User: How can an antibody cover greasy methionines and isoleucines without burying the neighbouring charges unpaired? That is the problem at this largely helical site on a Coat F domain-containing protein from Thermoactinomycetaceae.

The target is: MDFDQDEYKSLFMALQAREEMIIETMKQMFESISQETQVPRVEKMLNEIYDGWQALQQNRQLQKKIQQTLHQPKNVKVLK

The starting Fv is: VH: QVQLQQSGPRLVRPSQTLSLTCAISGDSDTSIVSTVSWIRQSPSRGLEWLGRTYPEFPGAHDYAVSVKSRITVNPDTSRNQFTLQLNSVTPEDTALYYCARTVRGSWLDAPYFLYWGQGTLVTVSS VL: QSALTQPASVSGSPGQSITISCTGTSSDWDYIPFLSWYQQHPDKAPKVLLYEVSKRASGVSSRFSGSKSGNTASLTISGLQAEDQADYHCSSYAGKYTLVFGGGTKLTVL

A model of the two together, with the target as the first chain:
Amino acid sequence: MDFDQDEYKSLFMALQAREEMIIETMKQMFESISQETQVPRVEKMLNEIYDGWQALQQNRQLQKKIQQTLHQPKNVKVLK
Amino acid sequence: QVQLQQSGPRLVRPSQTLSLTCAISGDSDTSIVSTVSWIRQSPSRGLEWLGRTYPEFPGAHDYAVSVKSRITVNPDTSRNQFTLQLNSVTPEDTALYYCARTVRGSWLDAPYFLYWGQGTLVTVSS
Amino acid sequence: QSALTQPASVSGSPGQSITISCTGTSSDWDYIPFLSWYQQHPDKAPKVLLYEVSKRASGVSSRFSGSKSGNTASLTISGLQAEDQADYHCSSYAGKYTLVFGGGTKLTVL
Repeated sequence: MDFDQDEYKSLFMALQAREEMIIETMKQMFESISQETQVPRVEKMLNEIYDGWQALQQNRQLQKKIQQTLHQPKNVKVLK
Repeated sequence: QVQLQQSGPRLVRPSQTLSLTCAISGDSDTSIVSTVSWIRQSPSRGLEWLGRTYPEFPGAHDYAVSVKSRITVNPDTSRNQFTLQLNSVTPEDTALYYCARTVRGSWLDAPYFLYWGQGTLVTVSS
Repeated sequence: QSALTQPASVSGSPGQSITISCTGTSSDWDYIPFLSWYQQHPDKAPKVLLYEVSKRASGVSSRFSGSKSGNTASLTISGLQAEDQADYHCSSYAGKYTLVFGGGTKLTVL
């Protein structure tokens, strides 16, 4: 499955938007924890946030790989 | 099976507060529900997302810019019931109102509305 | 937020394939991978068909497929059937955790 340069650019932009979504959601979840008093609820909420952090790291790794592909000599002019 | 049942008045006078309730029922073994949204539909505007709350994270919400100053969406203390309050309504708020739940797939999946309430037609008129 | 533009109506005959478009009207973000498609029959709530452009929701027929090219996402219905006559809506994430819907497309099966 070969992507052309426009497809790689579109995918990179998509991954950046997904990162924004993950960060915004995690921020609100952290704010919600400060109001929670039940220990089992806090633990569940922290587990959800940990899953979000792992997803953020996977997303950033993929962004990095795609960015490196776009900056190869044959791909430089596609970036903009 | 997850079901969303809506209730609330069908006629609201201008300048008053529109208040609708969405009651959720279904098996407690599902872990896929992550948000509850309110969406309205009118002939002039089509489907319009209004806002959402996060059942597992009380106080977390997102609101559409167009209604941000007038809207509140919140869960009740049991997380089985969600309300929409829209203040200072005008006839342009006349619409068919839906509540809808997303599923929680992975954090890398985009949210989508898998479960919908039956709809409540609200008329804003004198 | 950016508008999503859909044709007001499309039509097709049973057995044919038809395509419904959904086009972003502004920046590169208008058709981002958070695009979903919903089917709505008269007097019923919308039902999700596709999410993330091309992924089918559970229980949705393989006759429904999705794609994108540039700023345009497409819903394709193959082997058109009478029960496919409905309204179809696209929806996308539009930044700052807001969501937008396209104007909707009425599909008529002739």

Model: It takes both shape fit and suitable polar partners. All structures and binding effects here are computed predictions, not measurements. H: and L: mark the antibody's heavy and light chains, and unprefixed residues belong to the target. Numbering runs sequentially along each chain.

User: Evaluate the effect of H:p.Trp107Ala on affinity.

Model: Predicted affinity decreases. The change cuts a large CDR-H3 side chain down to a methyl group. Neither version is placed reliably on the target, so contacts cannot explain the drop.

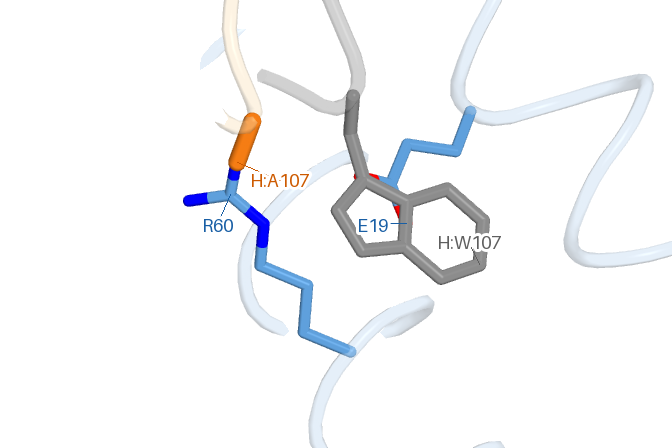
H:p.Trp107Ala is shown near Glu19 and Arg60, with the old binder laid onto the new pose, the old side chain gray, the new one orange and target residues blue. Here and below, any dashes link polar atoms that lie close in one sampled model; a bond that most other predictions lack is treated as absent in the text.

User: Explain briefly how L:p.Lys96Gln changes binding.

Model: It leaves predicted binding about as it is. The glutamine, in CDR-L3, finds no consistent partner on the target, and the starting design stays.

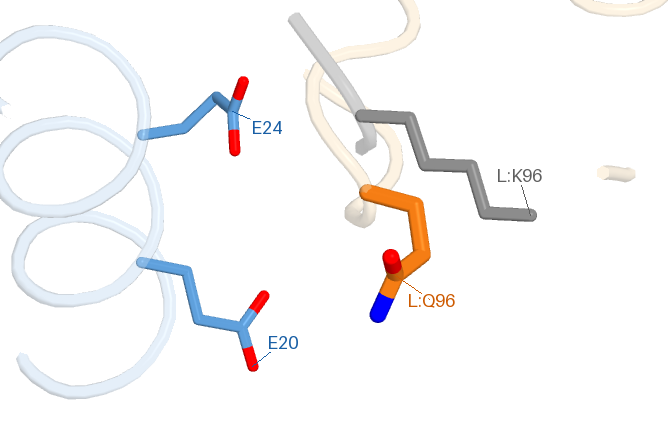
L:p.Lys96Gln is shown with Glu20 and Glu24.

User: Does H:p.Trp107Gly reduce affinity?

Model: Yes, it reduces predicted affinity. Glycine removes the side chain and may loosen the loop, but there is no dependable pose to check that against.

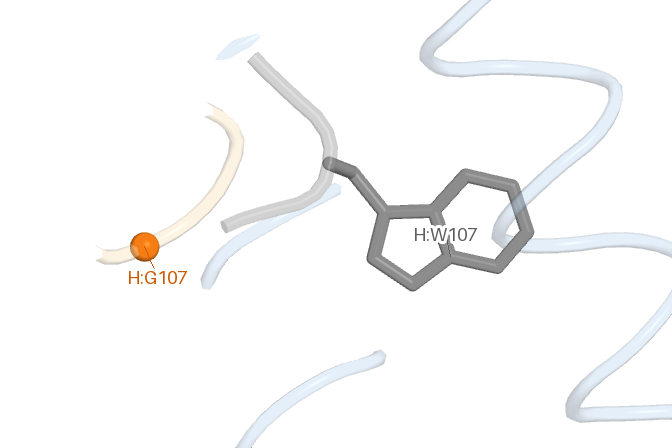
H:p.Trp107Gly is shown with the old binder laid onto the new pose and no target residue near enough to draw.

User: Would H:p.Val33Leu/H:p.Leu108Ile/L:p.Asp30Arg bind better or worse than the start?

Model: Far better, by prediction, and it becomes the best design so far. The antibody now has a defined pose. H:Ile108 in CDR-H3 rests against Arg18 and makes a backbone hydrogen bond to it. H:Leu33 in CDR-H1 grazes Thr25 and Met29, while L:Arg30 in CDR-L1 brushes Met13, Ala17 and Glu20. Trading a negative charge for a positive one near Glu20 plausibly helps, but the trial isolates none of the changes.

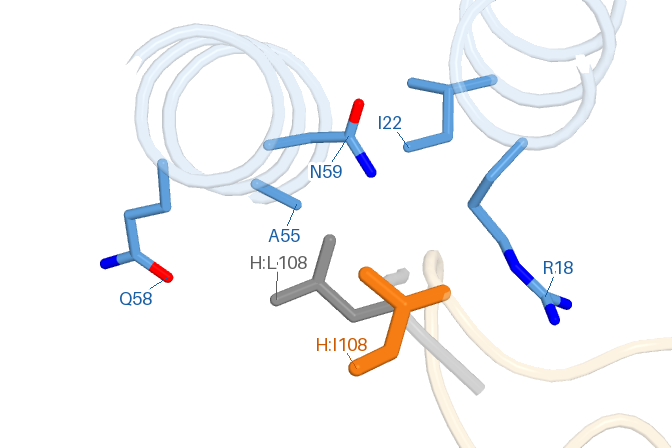
H:p.Leu108Ile is shown with Arg18, Ile22 and Ala55.

User: Tell me whether L:p.Tyr93His binds less or more avidly than that design.

Model: Far less avidly, as modelled. L:Tyr93 in CDR-L3 lies against Met21 and Glu24 and hydrogen-bonds to the latter. Histidine keeps only Met21, probably because it is too short to reach the carboxylate. Packing also disappears between H:Pro111 and Met21, and between L:Tyr31 and Glu20.

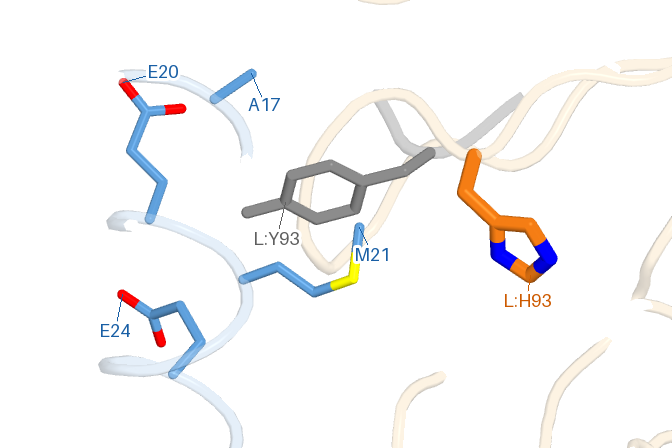
L:p.Tyr93His is shown with Glu20, Met21 and Glu24.

User: What effect does H:p.Ile108Trp have on affinity?

Model: No discernible effect is predicted, so isoleucine stays. Tryptophan keeps the backbone hydrogen bond to Arg18 but shifts its packing to Gln58, Asn59 and Leu62, while L:Arg30 settles against Ala17. The new contacts may simply offset the lost one.

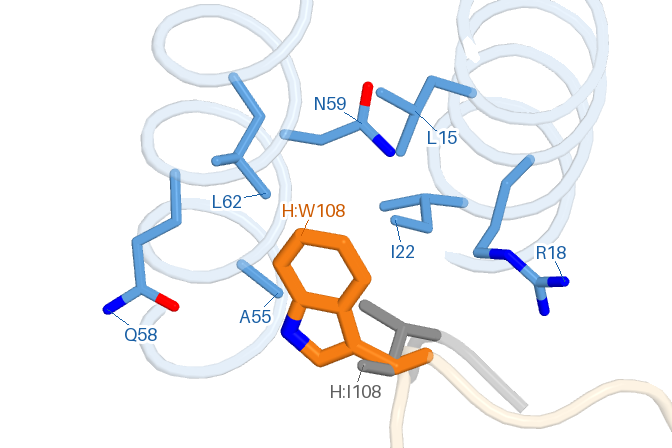
H:p.Ile108Trp is shown with Arg18, Gln58, Asn59 and Leu62.

User: How does H:p.Trp107Lys change binding?

Model: It sharply erodes predicted binding. In the best design so far, H:Trp107 nestles among Ile22, Thr25, Met26, Met29, Asp51, Gly52 and Ala55. With lysine, the pose becomes uncertain. A thin, charged chain presumably cannot replace a broad ring on this mostly nonpolar patch.

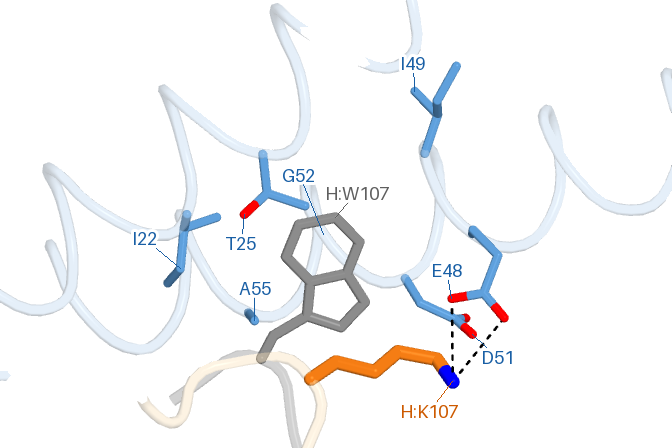
H:p.Trp107Lys is shown with Ile22, Thr25, Glu48 and Asp51.

User: Does H:p.Trp107Glu reduce affinity?

Model: Yes, a large reduction is predicted, and no reliable pose remains. Glutamate would bring a negative charge to where the ring meets Ile22, Met26 and Asp51. Since lysine also fares badly, the sign of the charge is unlikely to be the whole problem.

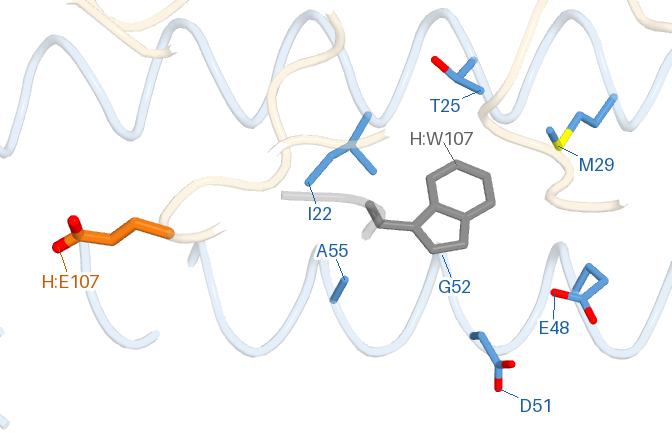
H:p.Trp107Glu is laid onto the earlier design's pose, near Ile22, Met29, Glu48 and Asp51.

User: Would H:p.Trp107Gln bind better or worse than the best design so far?

Model: Far worse in the prediction, again without a settled pose. Glutamine is neutral, so the likeliest explanation across the small, charged and polar replacements is loss of the indole's broad packing surface. Tryptophan stays.

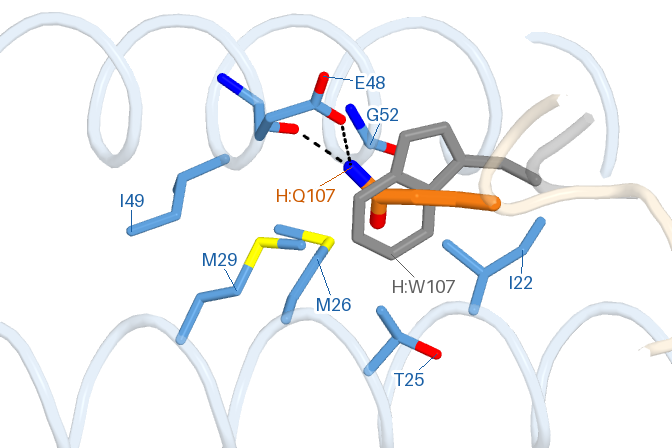
H:p.Trp107Gln is shown with Ile22, Thr25, Met26 and Met29.

User: Does H:p.Asp109Gln/L:p.Arg30Gly/L:p.Tyr31Ser bind less or more avidly?

Model: Less avidly, by computation. L:Tyr31 in CDR-L1 covers Ala17 and Glu20 and hydrogen-bonds to Glu20, whereas serine only skims Ala17. L:Tyr93 also loses its packing against Glu24. Positions H:109, in CDR-H3, and L:30 make only light contact before and after. That makes the missing tyrosine a reasonable suspect, though the changes are not separated.

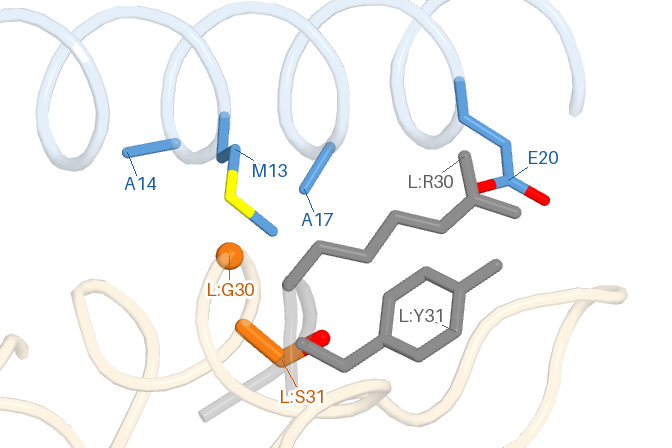
L:p.Arg30Gly/L:p.Tyr31Ser is shown with Met13, Ala14, Ala17 and Glu20.

User: Evaluate the effect of H:p.Phe57Glu/H:p.Ala110Ser/L:p.Tyr31Trp on affinity.

Model: Predicted affinity decreases greatly, and the pose becomes unreliable. Beforehand, H:Phe57 in CDR-H2 sits against Met29, Ser32 and Met45, and H:Ala110 in CDR-H3 just reaches Arg18 and Met21. A carboxylate probably suits those methionines poorly, and tryptophan lacks the hydroxyl that L:Tyr31 can offer Glu20. Any of the changes could contribute.

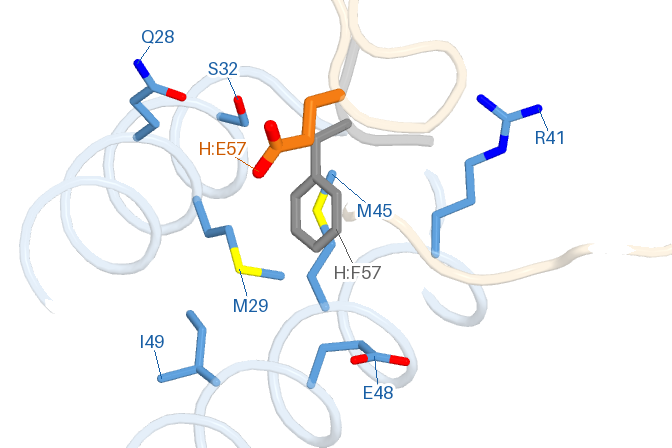
H:p.Phe57Glu is shown with Met29, Ser32 and Met45.

User: Explain how H:p.Phe57Leu changes binding.

Model: It boosts predicted binding and is carried forward. Leucine keeps Met29 and Ser32, gives up Met45 and picks up Gln28. Elsewhere, H:Thr30 gains a backbone hydrogen bond to Lys44 and L:Arg30 closes onto Ala17, while H:Pro111 loses its packing against Met21. A smaller side chain that is still hydrophobic may let the neighbouring loops seat better.

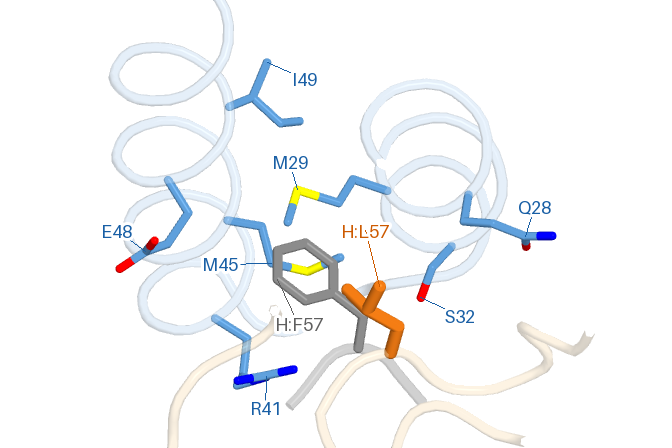
H:p.Phe57Leu is shown with Gln28, Met29, Ser32 and Met45.

User: Does H:p.Ile108Leu/L:p.Arg30Tyr/L:p.Phe34Ser reduce affinity?

Model: Yes, predicted affinity falls steeply. L:Phe34 in CDR-L1 spans Ala17, Arg18 and Met21, whereas serine hardly reaches Met21, and the bond from H:Thr30 to Lys44 goes too. There are gains: H:Leu108 keeps Arg18 and adds Ala55, L:Tyr30 keeps Met13 and Ala17 and adds a hydrogen bond to Glu20, and L:Pro33 presses against Ala14. The gap left by phenylalanine may outweigh these, but the trial cannot assign the blame.

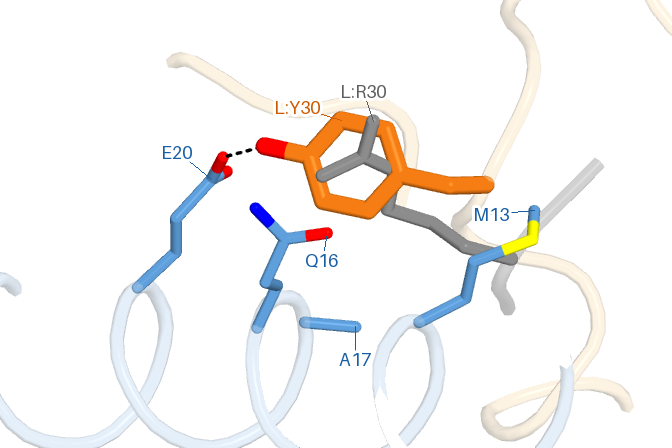
L:p.Arg30Tyr is shown with Met13, Gln16, Ala17 and Glu20.

User: Would L:p.Pro33Lys bind better or worse than the best design so far?

Model: It is expected to bind far worse. This CDR-L1 proline only brushes Ala14, and lysine holds no lasting contact, so direct interactions explain little. However, L:Tyr93 loses its packing against Glu24, and L:Tyr97 loses its backbone hydrogen bond to the same residue. Proline may hold its loop in a shape that supports CDR-L3.

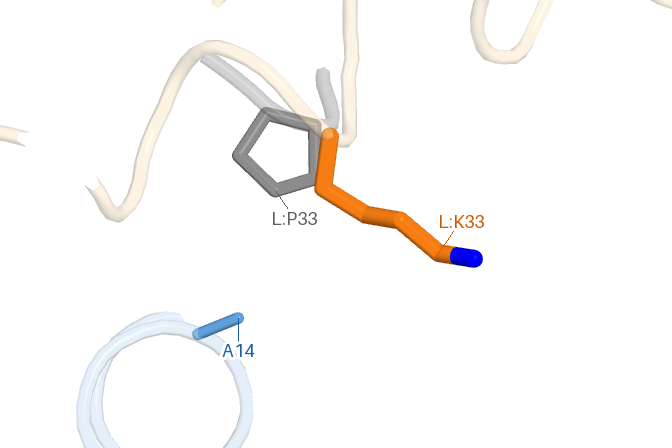
L:p.Pro33Lys is shown with Ala14.

User: Tell me whether H:p.Ile32Leu binds less or more avidly.

Model: More avidly, as modelled, and the change is kept. In CDR-H1, isoleucine contacts Met29 and Glu48, while leucine lies against Lys44, Met45 and Glu48. H:Leu33 now packs against Met29, although H:Leu57 no longer does so against Ser32. The two isomers are equal in size, so the gain probably comes from where the side chain branches.

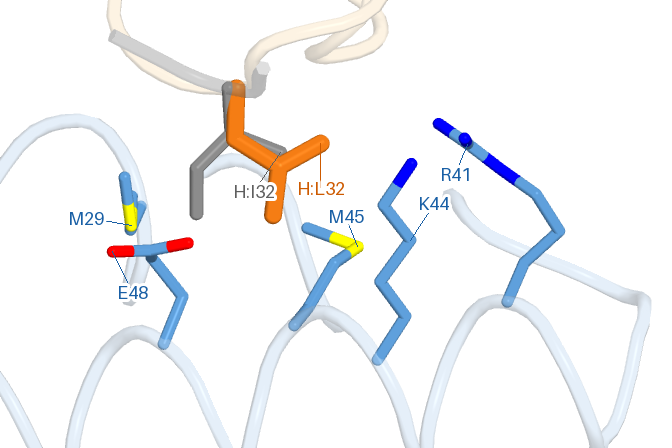
H:p.Ile32Leu is shown with Met29, Lys44, Met45 and Glu48.

User: Which design is best overall?

Model: The one carrying H:p.Ile32Leu/H:p.Val33Leu/H:p.Phe57Leu/H:p.Leu108Ile/L:p.Asp30Arg. It is predicted to bind far better than the start, with a confidently modelled interface.

Its sequence is: VH: QVQLQQSGPRLVRPSQTLSLTCAISGDSDTSLLSTVSWIRQSPSRGLEWLGRTYPELPGAHDYAVSVKSRITVNPDTSRNQFTLQLNSVTPEDTALYYCARTVRGSWIDAPYFLYWGQGTLVTVSS VL: QSALTQPASVSGSPGQSITISCTGTSSDWRYIPFLSWYQQHPDKAPKVLLYEVSKRASGVSSRFSGSKSGNTASLTISGLQAEDQADYHCSSYAGKYTLVFGGGTKLTVL

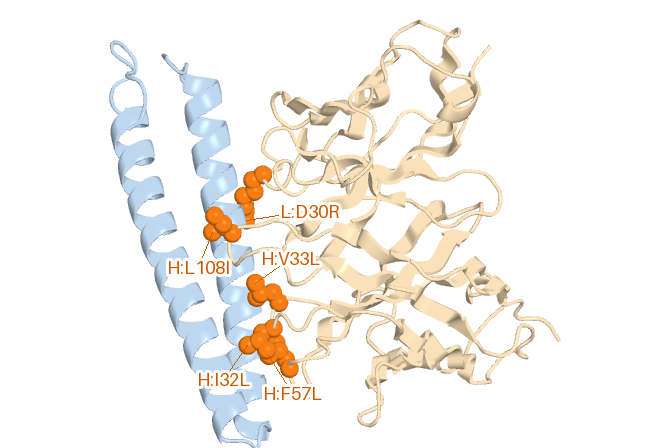
The whole final complex is shown with the target pale blue, the binder pale orange and side chains that differ from the start as orange spheres.

User: What does this target want from a binder?

Model: The predictions favor tryptophan at H:107, lying among Ile22, Met26 and Met29 and, in the final design, hydrogen-bonding to Glu48. Nearby, they favor leucines at H:32 and H:57 against the methionine-rich surface, which H:Leu33 also meets. H:108 is more tolerant, accepting isoleucine or tryptophan.

On the light chain, the favored design covers Ala17 and Met21 with aromatic rings and gives the acids partners. L:Phe34 supplies packing, L:Tyr93 hydrogen-bonds to Glu24, and L:Tyr31 does so to Glu20, though only L:Tyr93 is tested alone. Modelled salt bridges join L:Arg30 to Glu20 and H:Glu56 to Arg41, with their separate worth unknown.

The predictions argue against small, polar or charged replacements for H:Trp107, histidine at L:93 and lysine in place of L:Pro33. With less certainty, they also disfavor an acid at H:57 and shrinking the CDR-L1 aromatics to serine.